The target was a YCII-related domain-containing protein from Rhodococcus.

Target sequence: MPLFVVEYTYSAHTAAGRDTYRSAHRAWLSELVDRQIVIACGPYADDSGAFILVESDTTATVAQLFTQDPFVIHELVPEHRILEWTPVMGRLPISHGNDASDQPQCGNRDHRAEPGQRGRVRTESIDS

Starting antibody Fv, numbered sequentially along each chain: VH: EVTLKESGPALVKPTQTLTLTCTFSGFSLNHELLGVGWIRQPPGKALEWLANIDSDDEKVYNPSLKNRLTISKDTSKNQVVLTMTNMDPVDTATYYCARVRANLFTVWGQGTMVTVSS VL: DIQMTQSPSSLSASVGDRVTITCLASEDIDNFLAWYQQKPGKAPKLLIYAASNLYSGVPSRFSGSGSGTDYTLTISSLQPEDFATYYCQQSFSKALTFGGGTKVEIK

In silico complex, binder last:
């Protein structure tokens, strides 16, 4: 089954709204990870966007699916793009918090939001 | 503030063509993933979707009514127009327009009652 | 077309009651399910999208659940202002369809 990259572009203008809907957004992604549709996802370290790796049939199927993201519904993603991707080499290390984490997680932007620290911040429980 | 308002005739005779205009403000059909849709509701009955048009001029119609419906937009006037041909008394209903995002009807107009009778 | 079957068609309940409304799709709709509230003489209002997410301004006593073909709207503690008809709507197919509605009357 093909792989797709979904890339979100954020702006500072949507940061407060993204804080408001982050729990719903993460629950939506976590459900897709549990169904093995989302392979990995996480925000860029500078809060400029997010990278989401998806296994699906077509670009159109991915586009339809992502209309349901709370961030998209509430107009908190100024721009996104969907590109079919062919992995050639390498591996994808995924952090599951502090060890043998059992469930997949999307990256937790909040532990990156504080000055000089990437620790847990205001919106999530721990590492996600 | 997003608002939509339906306008058109309150009374139509059988076989005539109904033309309804949705005038909206607070958003534009120049934005990605936004659209306007039409839904009707016969008195005391359930909602029935009719048609959507989006910012890319993609049009989608209820398959059971497709041959009777035409939807169009004038982005510069913030208007969407629905035309329904060959009206019949069973088409008596309140007609709503609504803002569409992800095939959800996020904000609705107040509705306009259209009666089809001789 | 995907048929949406709501039950019950009507119910009566007291303020403070927990109310549950069900919506059954004729095929798997993959959580592409919304709930609308319509008060008498008014236009519908979006309550829930993607089966379980509250839309802007919707009180937290409303919740949605379900998957596949079976979906549920729950009002945890019914308030006088919740007297309305509730509709589910699928958006999985391009041919959008609504359920038949559930009228909630407050005793």
């Amino acid at each position: 089954m093909p792989l797709f990259v979904v890339e979100y572009t954020y702006s500072a203008h949507t940061a407060a709204g993204r804080d408001t809907y982050r729990s719903a957004h993460r629950a939506w992604l976590s459900e897709l990870v549990d169904r093995q549709i989302v392979i990995a996802c996480g925000p860029y370290a500078d809060d400029s966007g997010a990278f989401i790796l998806v296994e699906s049939d077509t670009t159109a199927t991915v586009a339809q699916l992502f209309t349901q993201d709370p961030f998209v519904i509430h107009e908190l993603v100024p721009e996104h793009r969907i590109l079919e991707w062919t992995p050639v080499m390498g591996r994808l290390p995924i952090s599951h918090g502090n060890d043998a984490s059992d469930q997949p997680q999307c990256g937790n932007r909040d532990h990156r939001a504080e000055p000089g620290q990437r620790g847990r911040v205001r919106t999530e429980s721990i590492d996600s | 503030e997003v608002t939509l308002k339906e306008s058109g005739p309150a009374l139509v005779k059988p076989t005539q063509t109904l033309t309804l205009t949705c005038t909206f403000s607070g958003f534009s059909l120049n934005h990605e993933l936004l659209g306007v849709g039409w839904i009707r509701q016969p008195p005391g009955k359930a909602l029935e979707w009719l048609a959507n048009i989006d910012s890319d001029d993609e049009k989608v119609y209820n398959p059971s009514l497709k041959n009777r419906l035409t939807i169009s937009k004038d982005t510069s006037k913030n208007q969407v127009v629905l035309t329904m041909t060959n009206m019949d008394p069973v088409d008596t209903a309140t007609y709503y327009c609504a803002r569409v995002r992800a095939n959800l009807f996020t904000v609705w107009g107040q509705g306009t009652m259209v009666t089809v009778s001789s | 077309d995907i048929q949406m079957t709501q039950s019950p068609s009507s119910l009566s309940a007291s303020v403070g009651d927990r109310v549950t409304i069900t919506c059954l799709a004729s095929e798997d709709i993959d959580n592409f399910l919304a709930w609308y509230q319509q008060k008498p003489g008014k236009a519908p209002k979006l309550l829930i999208y993607a089966a379980s997410n509250l839309y802007s301004g919707v009180p937290s006593r409303f919740s949605g659940s379900g998957s596949g073909t079976d979906y549920t709207l729950t009002i945890s503690s019914l308030q006088p202002e919740d007297f309305a008809t509730y509709y589910c709507q699928q958006s999985f197919s391009k041919a959008l369809t609504f359920g038949g509605g559930t009228k909630v009357e407050i005793k």

All structures and binding outcomes were computed, and none was tested experimentally.

## Candidate 1

The starting design, the initial reference, received heavy-chain L33N+R101Q. Heavy-chain Leu33 had no persistent target contact, whereas Arg101 in CDR-H3 hydrogen-bonded to the backbone of target Val72 and Ile73 and lay against Glu75. The candidate was predicted to underperform the reference and was discarded. The pose shifted, heavy-chain Asn33 remained unengaged, and Gln101 made only a hydrogen bond to target Glu75. The lost backbone bonds were the likely cost, although the mutations were not separated.

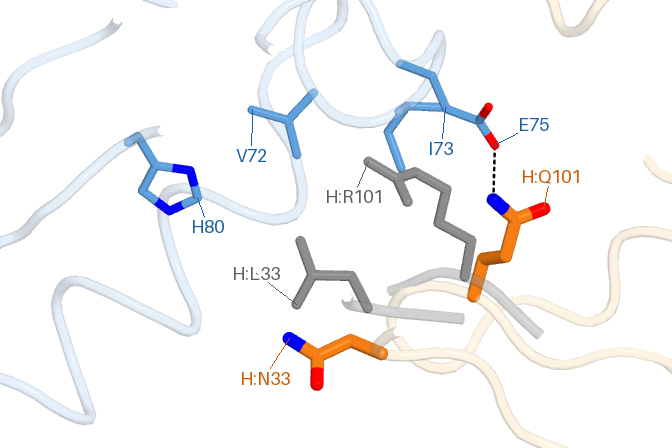
Heavy-chain L33N+R101Q with target Val72, Ile73, Glu75 and His80, showing old side chains in gray, new ones in orange and target residues in blue. Here and below, any dashes link polar atoms that lie close in one sampled model; the text follows the consensus of the predictions, so the two can differ.

## Candidate 2

Light-chain N31K+L54P altered Asn31 in CDR-L1, which grazed target Glu31 and Gln68, and Leu54 in CDR-L2, which grazed target His74. Predicted target engagement improved, and this candidate became the reference. In a shifted pose, light-chain Lys31 packed against target Glu31 and formed a salt bridge with it, while light-chain Pro54 only brushed target Tyr21 and His74. Heavy-chain Leu104 replaced light-chain Tyr55 against target Ile73. The new charge pair plausibly helped, but proline may also have contributed by constraining its loop.

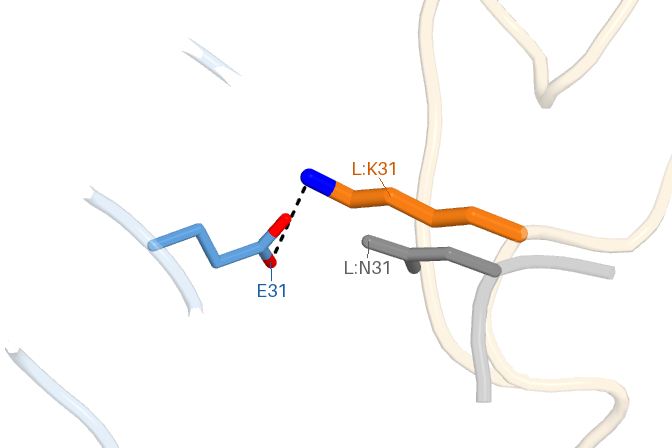
Light-chain N31K with target Glu31.

## Candidate 3

Heavy-chain R99N + light-chain Y55S replaced the CDR-H3 arginine that paired with target Glu75 and the CDR-L2 tyrosine that rested on target His74. Swapped into the reference, the mutations severely impaired predicted binding and were dropped. The complex could not be modelled reliably, perhaps because a salt bridge and an aromatic contact had been removed together.

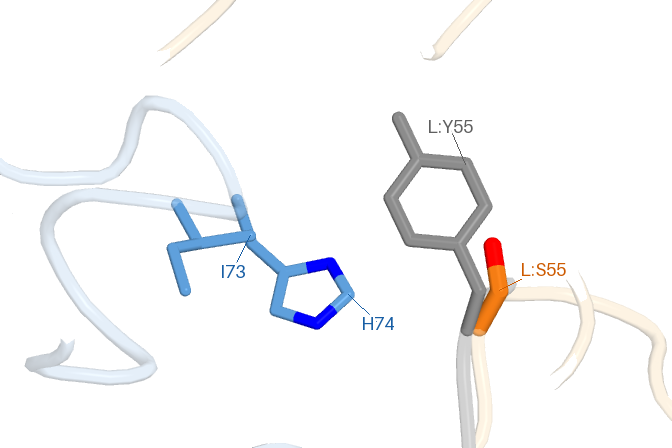
Light-chain Y55S, superimposed on the reference pose, with target Ile73 and His74.

## Candidate 4

Light-chain N53F changed a CDR-L2 asparagine in marginal contact with target Ala24 and Pro70. The variant showed greatly improved predicted binding and became the reference. Light-chain Phe53 packed against target Ala24, Ala27, Trp28 and Pro70, and light-chain Tyr55 regained target Ile73 from heavy-chain Leu104. The ring probably buried a nonpolar helical patch that the small, polar amide had covered poorly.

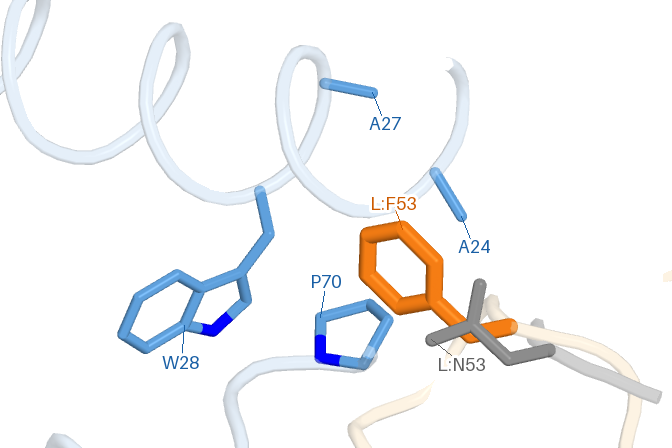
Light-chain N53F with target Ala24, Ala27, Trp28 and Pro70.

## Candidate 5

Heavy-chain A102Y + light-chain S56N changed a CDR-H3 alanine lying against target Thr67 and a CDR-L2 serine that skimmed target Tyr21 and His74. Binding was expected to decrease, so the reference was retained. Heavy-chain Tyr102 reached target Thr67, Val72 and Ile73, while light-chain Asn56 stayed peripheral. The pose moved, bringing heavy-chain Leu104 onto target Ile73 and light-chain Ala50 onto target Gln68. These added contacts did not explain the decline.

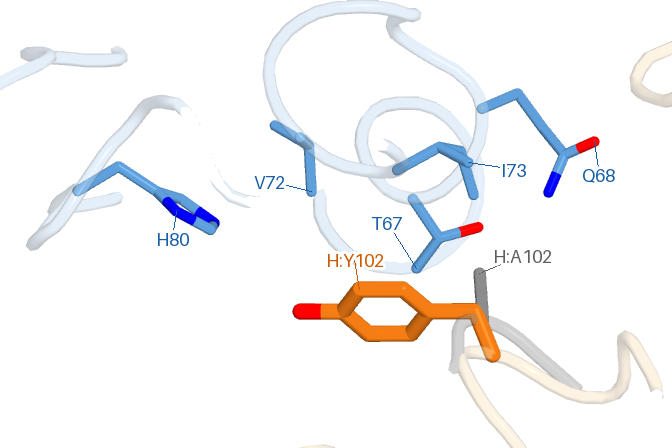
Heavy-chain A102Y with target Thr67, Gln68, Val72, Ile73 and His80.

## Candidate 6

Light-chain F32N replaced the CDR-L1 ring that packed against target Gln64 and Gln68. Engineered into the reference, the mutation greatly loosened predicted binding and was rejected. No reliable binding mode emerged, suggesting that a small amide could not replace the broad face of the ring along this helix.

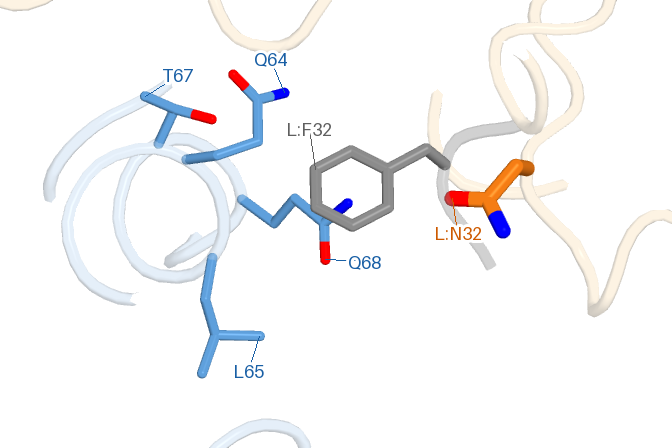
Light-chain F32N with target Gln64, Leu65, Thr67 and Gln68.

## Candidate 7

Heavy-chain E32P altered a CDR-H1 glutamate without a lasting target contact. The candidate was predicted to perform like the reference and was not adopted. Heavy-chain Pro32 met target Arg122, but this contact outside the main site apparently added little.

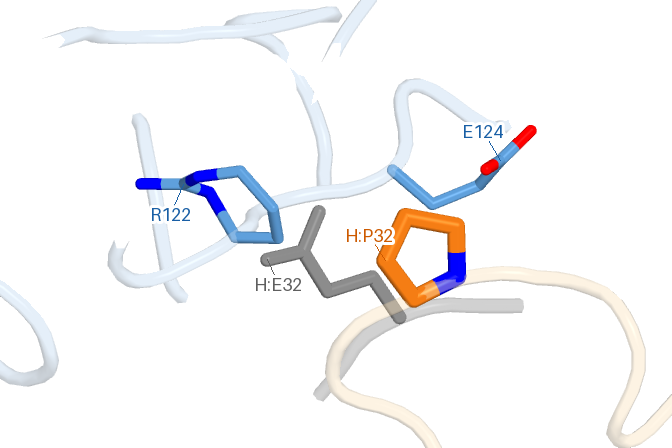
Heavy-chain E32P with target Arg122 and Glu124.

## Candidate 8

Light-chain Y55L+S56L replaced the tyrosine covering target Ile73 and His74 and the serine bordering target Tyr21 and His74. Modelled target engagement was sharply reduced, and the reference stood. The pose changed: light-chain Leu56 packed against target Tyr21, but light-chain Leu55 only grazed target His74. Lost aromatic packing may have outweighed the new contact, although neither mutation was assessed alone.

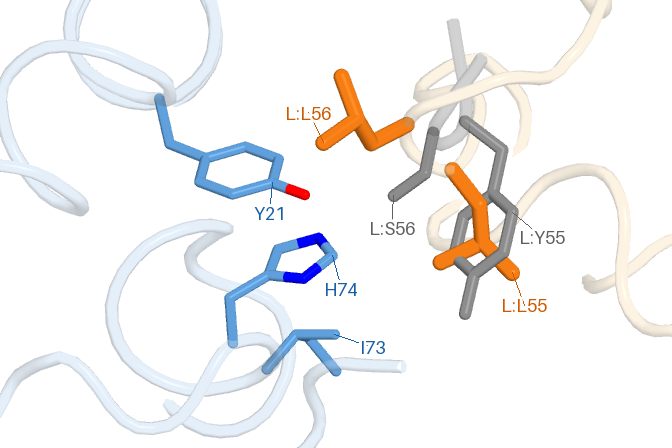
Light-chain Y55L+S56L with target Tyr21, Ile73 and His74.

## Candidate 9

Light-chain F32L substituted an aliphatic side chain for the ring against target Gln64 and Gln68. The change strongly impaired computed binding and was discarded. In an altered pose, light-chain Leu32 retained only target Gln68. Heavy-chain Arg101 lost its backbone bond to target Ile73 and its packing against Glu75, and light-chain Phe53 lost target Trp28. Together with F32N, this suggested that hydrophobicity alone was insufficient and that the ring helped orient the whole Fv.

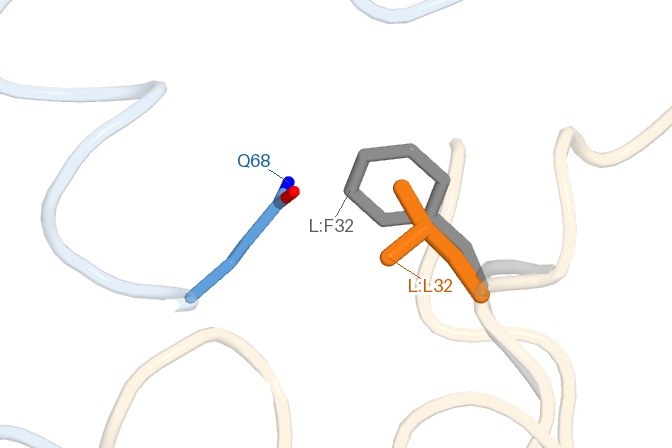
Light-chain F32L with target Gln68, the reference binder superimposed on the candidate's pose.

## Candidate 10

Heavy-chain R101S shortened the residue that bonded to the backbone of target Val72 and Ile73 and packed against Ile73 and Glu75. The variant showed reduced predicted binding and was not kept. Heavy-chain Ser101 scarcely reached target Ile73. Like glutamine, serine failed to keep the backbone bonds, probably for lack of reach.

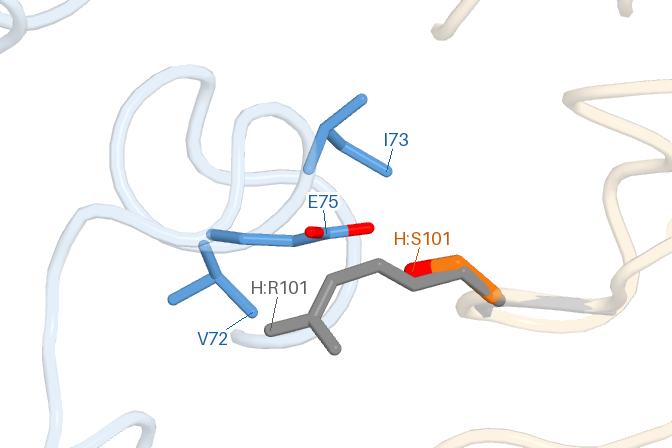
Heavy-chain R101S with target Val72, Ile73 and Glu75.

## Candidate 11

Light-chain F92Y added a hydroxyl to a CDR-L3 residue whose backbone hydrogen-bonded to target Gln64. Binding was expected to stay level, and the reference was unchanged. Light-chain Tyr92 kept the bond, consistent with a main-chain interaction tolerating a conservative side-chain change.

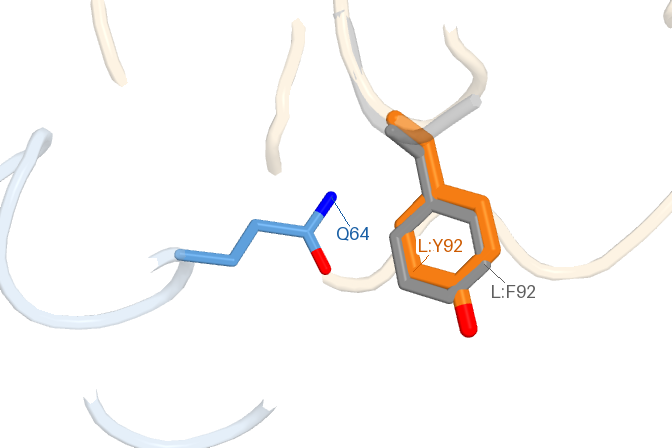
Light-chain F92Y with target Gln64.

## Candidate 12

Heavy-chain R99M + light-chain F53M replaced the arginine paired with target Glu75 and the ring covering target Ala24, Ala27, Trp28 and Pro70. Together, the mutations greatly loosened modelled binding and were dropped. Heavy-chain Met99 made no stable contact, and light-chain Met53 kept only target Trp28 and Pro70. Light-chain framework Tyr49 also lost its packing and hydrogen bond with target His74. Heavy-chain Arg101 took over the salt bridge to target Glu75, apparently without offsetting these losses. The decline could not be assigned to either mutation alone.

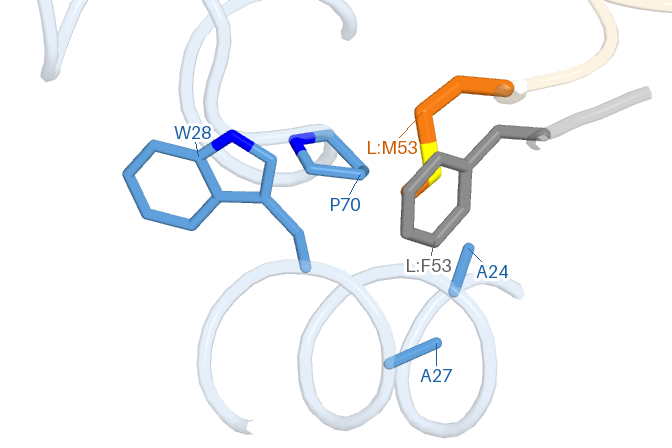
Light-chain F53M with target Ala24, Ala27, Trp28 and Pro70.

## Candidate 13

Light-chain K31R exchanged the lysine that packed against and formed a salt bridge with target Glu31. The candidate was predicted to match the reference, so lysine was retained. Light-chain Arg31 made both interactions, suggesting that either long, positively charged side chain suited this site.

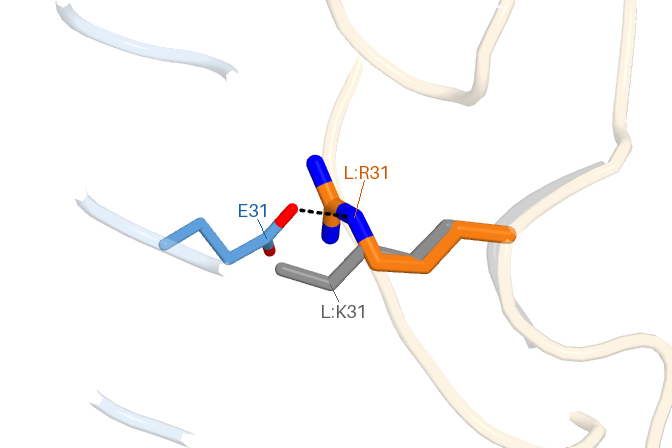
Light-chain K31R with target Glu31.

## Candidate 14

Heavy-chain R101W replaced the arginine that bonded to the backbone of target Val72 and Ile73 and lay against Ile73 and Glu75. Computed target engagement improved, making this candidate the reference. Heavy-chain Trp101 preserved those interactions. Heavy-chain Leu33 replaced Ala102 against target Thr67, and heavy-chain Leu104 returned to target Ile73. Given the glutamine and serine results, the position appeared to favor size and backbone hydrogen bonding without requiring a charge. The rigid indole may also have improved neighboring packing.

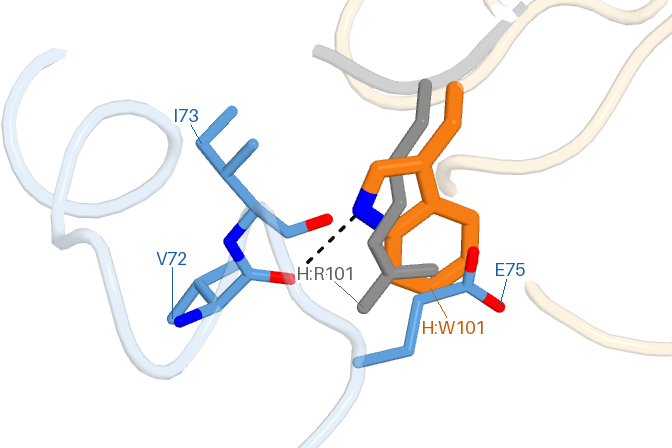
Heavy-chain R101W with target Val72, Ile73 and Glu75.

## Candidate 15

Light-chain Y55F removed the hydroxyl from the ring against target Ile73 and His74. Swapped into the reference, it did not appreciably alter predicted binding and was not carried forward. Light-chain Phe55 kept both contacts, implying that the ring mattered more than the hydroxyl.

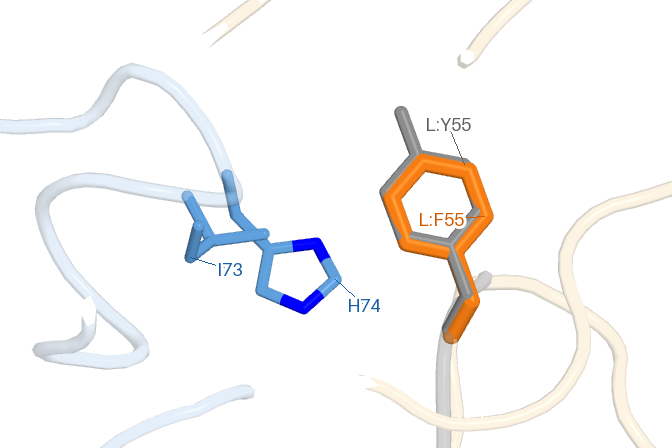
Light-chain Y55F with target Ile73 and His74.

## Candidate 16

Heavy-chain L33D placed a carboxylate where leucine packed against target Thr67. The variant showed reduced predicted binding and was discarded. Heavy-chain Asp33 lost that contact and only brushed target His80, although light-chain Ala50 gained target Gln68. The short, charged side chain was probably a poor substitute for nonpolar packing.

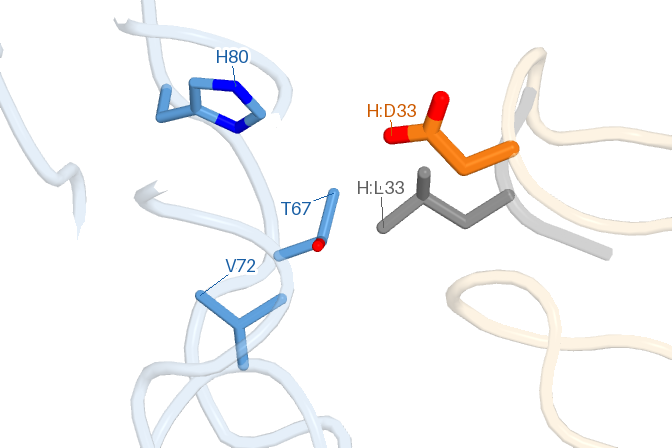
Heavy-chain L33D with target Thr67, Val72 and His80.

## Final design

The best design was candidate 14, carrying heavy-chain R101W and light-chain N31K+N53F+L54P. Its interface was modelled with confidence, and its predicted binding was far better than that of the starting design.

Final sequence: VH: EVTLKESGPALVKPTQTLTLTCTFSGFSLNHELLGVGWIRQPPGKALEWLANIDSDDEKVYNPSLKNRLTISKDTSKNQVVLTMTNMDPVDTATYYCARVWANLFTVWGQGTMVTVSS VL: DIQMTQSPSSLSASVGDRVTITCLASEDIDKFLAWYQQKPGKAPKLLIYAASFPYSGVPSRFSGSGSGTDYTLTISSLQPEDFATYYCQQSFSKALTFGGGTKVEIK

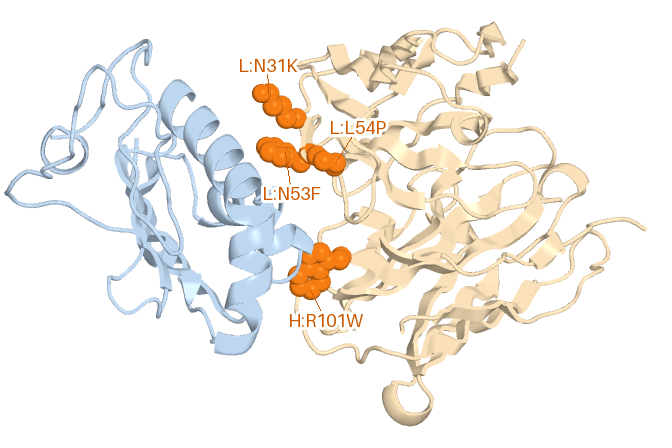
The final complex, with the target in pale blue, the binder in pale orange and side chains that differ from the start as orange spheres.

## What the predictions favored

The predictions favored aromatic side chains against the target's helices: light-chain Phe32 on target Gln64 and Gln68, light-chain Phe53 on target Ala24, Ala27, Trp28 and Pro70, and light-chain Tyr55 or Phe55 on target Ile73 and His74. At heavy-chain position 101, they favored a large residue that hydrogen-bonded to the backbone of target Val72 and Ile73, with tryptophan ahead of arginine.

Complementary charges accompanied this packing: heavy-chain Arg99 with target Glu75, light-chain Lys31 or Arg31 with target Glu31, and the unvaried light-chain Asp30 with target Arg35. Heavy-chain Leu33 and Leu104 added nonpolar contacts, while light-chain Tyr49, Ser56 and the Phe92 backbone hydrogen-bonded to target His74, Tyr21 and Gln64, respectively.

The predictions argued against asparagine or leucine at light-chain position 32, smaller polar residues at heavy-chain position 101 and aspartate at heavy-chain position 33. Removing heavy-chain Arg99 or the rings at light-chain positions 53 and 55 was also disfavored, although those removals were made only in double mutants. Added contacts alone did not ensure better predicted binding.